# Fitting a nanobody to ketosteroid isomerase

The surface this nanobody covers on bacterial ketosteroid isomerase consists mostly of loops, one of them rich in proline, with nonpolar side chains from nearby strands and a helix.

Target sequence: MTQRYNTPQEAEDAFYDALEEGDLQQLLSVWAEADDICCMLPMYPLLQGRQGVTDVFTQLFSQGHGVALAISHLSWIQTDDIAIHQVEETIQVLPADTPPPPPFYGTNIYRKDNTGWRLIVHQNAPTPPPPPPEFVMPE

Starting nanobody: QVQLQESGGGLVEAGGSLRLSCLGSGLNSVNGFTGWFRQAPGKEREFVASIWVLFGYINYADSVKGRFTISRDNAKNTVYLQMSSLKPEDTAVYYCAGLDKSGKTVWGQGTQVTVSS

Residues are numbered sequentially along each chain, without an antibody scheme. All structures and effects on binding are computed from a model's assessment of the interface, and none is measured. Each candidate is compared with the parent sequence, the best design up to that point.

## CDR2 and the end of CDR1

Should G56I be a priority when choosing binders to make? No, predicted binding falls sharply. The binder's Gly56, in CDR2, only grazes the target's Pro42 and Met43, and with isoleucine the model finds no reliable placement for the nanobody. The loop may need glycine's flexibility or small size.

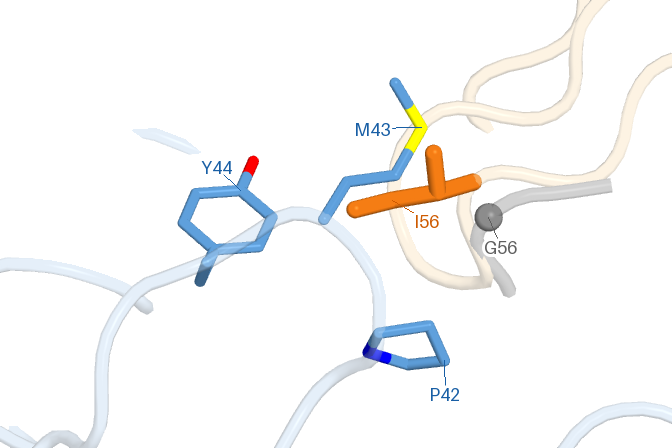
G56I overlaid on the parent's pose near Pro42, Met43 and Tyr44, with the old side chain gray, the new one orange and target residues blue. The close-ups each come from a single predicted structure, whose polar contacts are dashed; only those that persist from model to model count as bonds in the text.

Is the predicted effect of V53D on affinity positive, negative or null? Negative. Val53 in CDR2 rests against the target's Tyr44, whereas aspartate finds no stable partner. The binder shifts, gaining CDR1 hydrogen bonds but losing nonpolar contacts with the target's Leu41, Leu60 and Phe104. A charge probably suits this spot poorly.

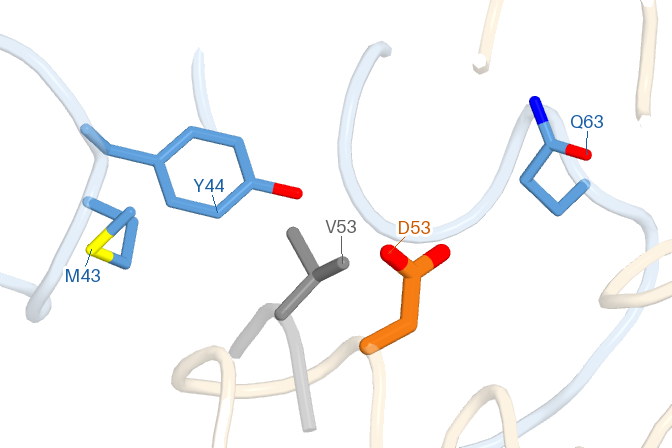
V53D with the target's Met43, Tyr44 and Gln63.

Does modelled binding rise after F33P? Yes, it rises. Phe33 in CDR1 lies against the target's Pro95 and Thr98, while proline meets Ile91, Leu94 and Pro95. As the pose shifts, the binder's Trp52 trades Leu94 and Pro95 for Phe104, and its Leu99 reaches Val93. The compact ring plausibly lets the surfaces nest better. F33P joins the parent sequence.

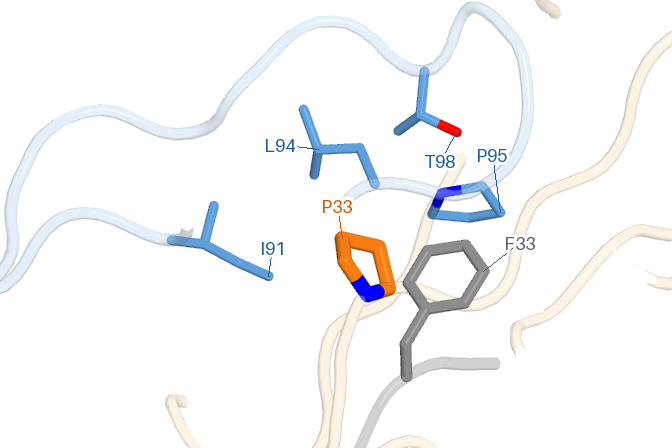
F33P with the target's Ile91, Leu94, Pro95 and Thr98.

Is F55H expected to weaken the interaction? Yes, it weakens it. Phe55 in CDR2 contacts the target's Phe104 and Asn124. Histidine keeps both, adds Leu69 and hydrogen-bonds to Glu89, so lost contacts do not explain the result. Burying a more polar ring may cost more than the new bond repays.

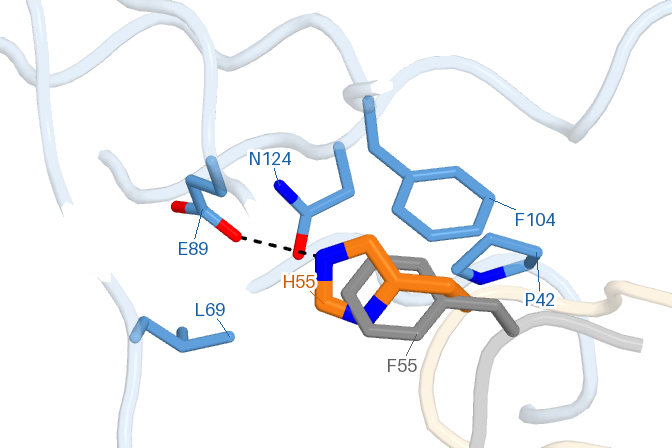
F55H with the target's Pro42, Leu69, Glu89, Phe104 and Asn124.

## CDR3 and CDR2 around the proline-rich loop

True or false: L99Y changes predicted binding very little? False; it deteriorates greatly. Leu99 in CDR3 fits against the target's Val93, Leu94 and Pro95, and tyrosine leaves the model without a dependable complex. This nonpolar patch probably cannot accommodate the longer, rigid side chain.

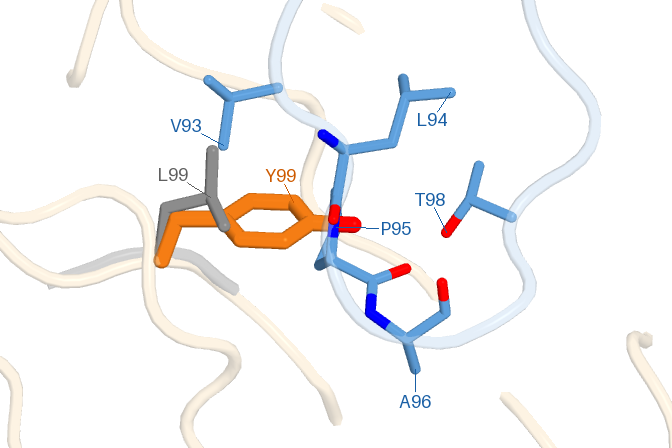
L99Y overlaid on the parent's pose near the target's Val93, Leu94, Pro95, Ala96 and Thr98.

Does L54P deserve priority? No, computed binding drops steeply. Leu54 in CDR2 touches the target's Leu60 and Val67, whereas proline meets Tyr44 instead. The pose moves, and the binder's Trp52 and Tyr57 lose the target's Pro101 and Pro102, respectively. Proline may both lack the reach and distort the loop.

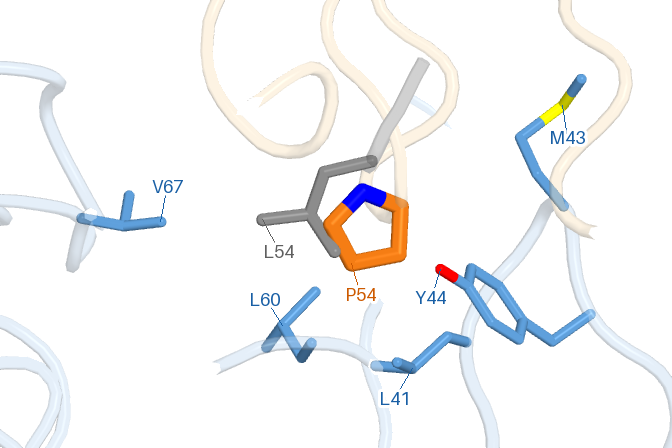
L54P with the target's Leu41, Met43, Tyr44, Leu60 and Val67.

What effect is W52R/T105V predicted to have on affinity? A strongly negative one. Trp52 in CDR2 covers the target's Ile91, Pro101 and Phe104, while Thr105 in CDR3 contacts Pro95 and Ala96 and hydrogen-bonds to the Ala96 backbone. The candidate has no credible pose. Arginine brings charge to a greasy patch and valine lacks the bonding hydroxyl, so either or both could be responsible.

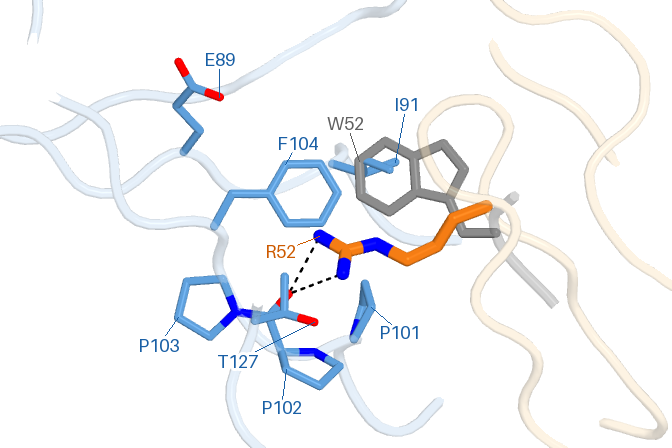
W52R with the target's Glu89, Ile91, Pro101, Pro102, Pro103, Phe104 and Thr127.

Does predicted binding rise after G98S? No, it falls. At this CDR3 position, glycine and serine alike just brush the target's Pro95. Some contacts even appear elsewhere, so the contacts leave the decline unexplained.

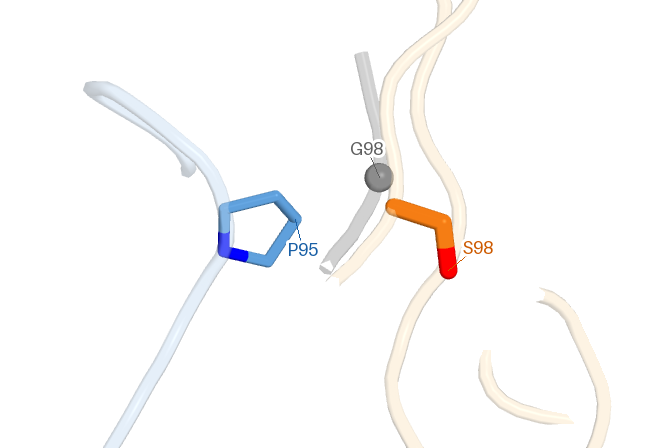
G98S with the target's Pro95.

## Along CDR1

Does P33W weaken the modelled interaction? Yes, severely. The binder's Pro33 meets the target's Ile91, Leu94 and Pro95, but tryptophan sits on Pro95 and Thr98, as phenylalanine did. The pose shifts, undoing the contacts from the binder's Trp52 to Phe104 and its Leu99 to Val93. Both aromatics fare worse than proline, suggesting that bulk here prevents the better fit.

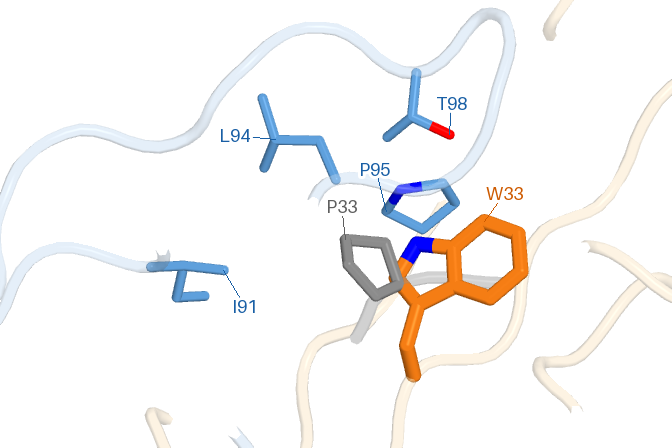
P33W with the target's Ile91, Leu94, Pro95 and Thr98.

True or false: N31L leaves computed binding nearly unchanged? False; it improves. The binder's Asn31 touches only the target's Val67, whereas leucine also reaches Phe61 and Gly66, and the binder's Trp52 picks up Leu69. A hydrocarbon side chain likely suits this nonpolar patch better than an amide. N31L is carried forward.

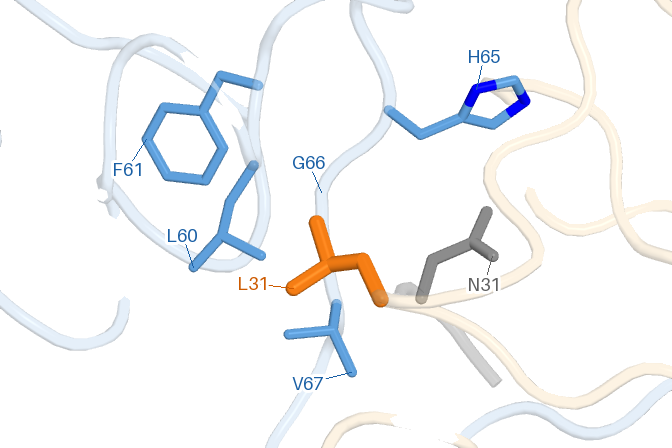
N31L, with the earlier binder overlaid on the new pose, near the target's Leu60, Phe61, His65, Gly66 and Val67.

Should G26Q/L31I be prioritized? Yes, predicted binding rises. The binder's Gly26 skims the target's Gln63 and His65, while glutamine settles against Gln63. Isoleucine keeps leucine's partners and adds Leu60 and His65, and the binder's Asn28 gains a hydrogen bond to the target's Ser62 backbone. Fuller coverage may explain the gain, but neither edit can be credited alone. Both enter the parent sequence.

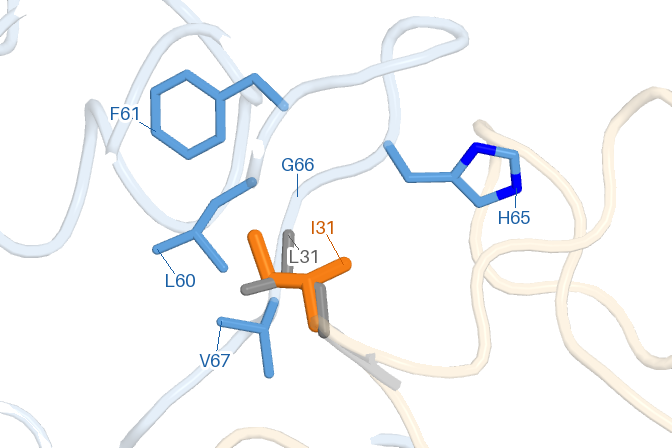
L31I with the target's Leu60, Phe61, His65, Gly66 and Val67.

Is the expected effect of I31T positive, negative or null? Negative. Threonine retains the target's Leu60 and Val67 but gives up Phe61, His65 and Gly66, and the binder's Asn28 loses its bond to Ser62. Threonine branches like isoleucine but is smaller and polar, so nonpolar bulk seems to be what counts, consistent with leucine beating asparagine.

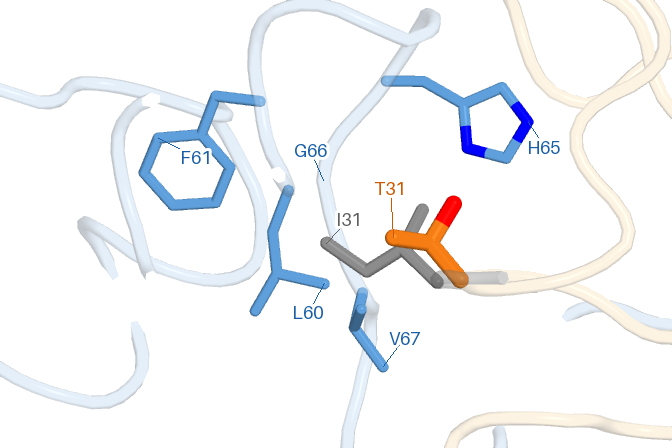
I31T with the target's Leu60, Phe61, His65, Gly66 and Val67.

Does modelled binding rise after V30I? No, it stays about flat. Either side chain on the binder makes only glancing contact with the target's Tyr44 and Leu60, so the extra carbon apparently adds little. The parent sequence keeps valine.

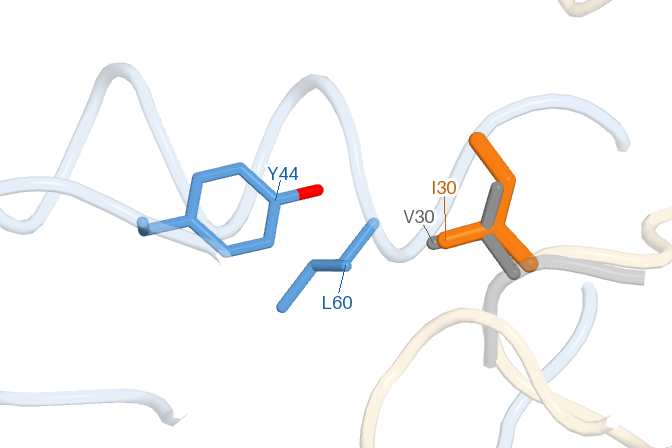
V30I with the target's Tyr44 and Leu60.

## The nonpolar contacts of CDR3 and CDR2

Is L99A predicted to weaken the interaction? Yes, greatly. The binder's Leu99 lies against the target's Val93, Leu94 and Pro95 and makes a backbone hydrogen bond to His65. Alanine keeps only Pro95, and the binder's Asn28 loses Ser62 and His65. Given the tyrosine result, this site appears to need a side chain of about leucine's size and shape.

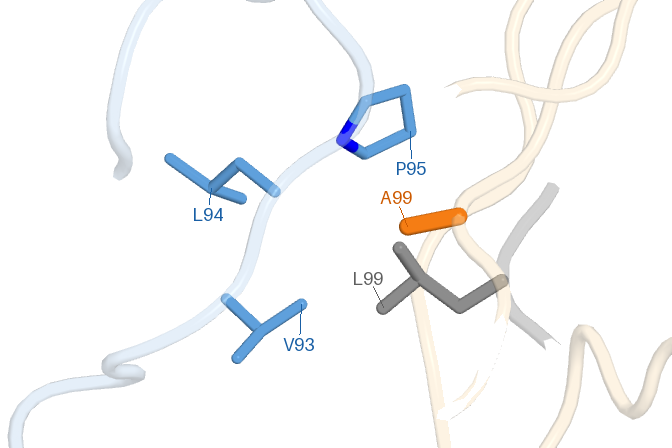
L99A with the target's Val93, Leu94 and Pro95.

True or false: L54F/Y57H makes little difference to predicted binding? False; it deteriorates markedly. In CDR2, phenylalanine keeps Leu54's contacts with the target's Leu41 and Leu60, while histidine keeps Tyr57's with Pro101 and Phe104 but loses Pro102. The binder's Pro33 also loses Leu94, and its Asn28 loses the Ser62 bond. Crowding at 54 or a smaller, more polar ring at 57 could contribute, and this pair cannot separate them.

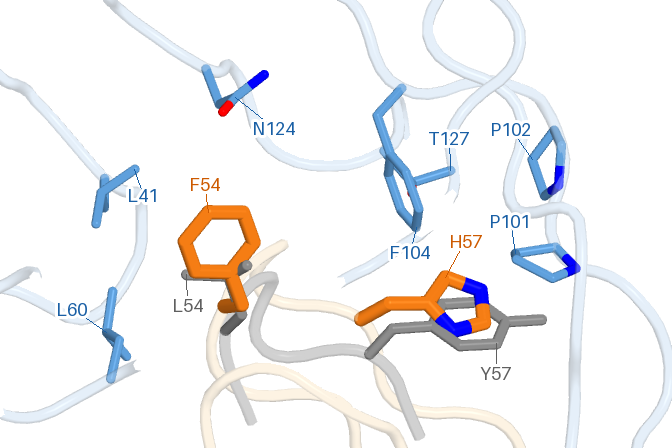
L54F/Y57H with the target's Leu41, Leu60, Pro101, Pro102, Phe104, Asn124 and Thr127.

## What the target favors

The best design carries G26Q/N31I/F33P. It has a confidently modelled interface and is predicted to bind far better than the starting nanobody.

Final sequence: QVQLQESGGGLVEAGGSLRLSCLGSQLNSVIGPTGWFRQAPGKEREFVASIWVLFGYINYADSVKGRFTISRDNAKNTVYLQMSSLKPEDTAVYYCAGLDKSGKTVWGQGTQVTVSS

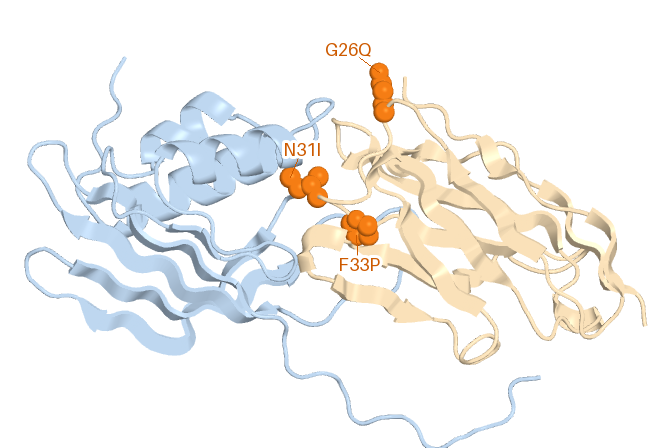
The final complex, with the target pale blue, the binder pale orange and side chains that differ from the start as orange spheres.

In CDR1, the predictions favor a sizeable aliphatic side chain at 31, against the target's Leu60, Phe61 and Val67, and compact proline at 33, against Ile91, Leu94 and Pro95. Gln26 is supported only together with Ile31, and position 30 accepts valine or isoleucine.

In CDR2, they favor keeping nonpolar Val53 and Leu54, with Trp52, Phe55 and Tyr57 around the target's Phe104, although the evidence for 52 and 57 comes from paired edits. In CDR3, they favor leucine at 99 on the target's Val93 to Pro95 stretch. The binder's Thr105 bonds to the target's Ala96 backbone but is never tested alone.

The predictions argue against large aromatics at binder position 33, small polar residues at 31, aspartate at 53, proline at 54, histidine at 55, and much larger or smaller side chains at 99. They also favor leaving the binder's Gly56 and Gly98 in place, even though both hardly touch the target.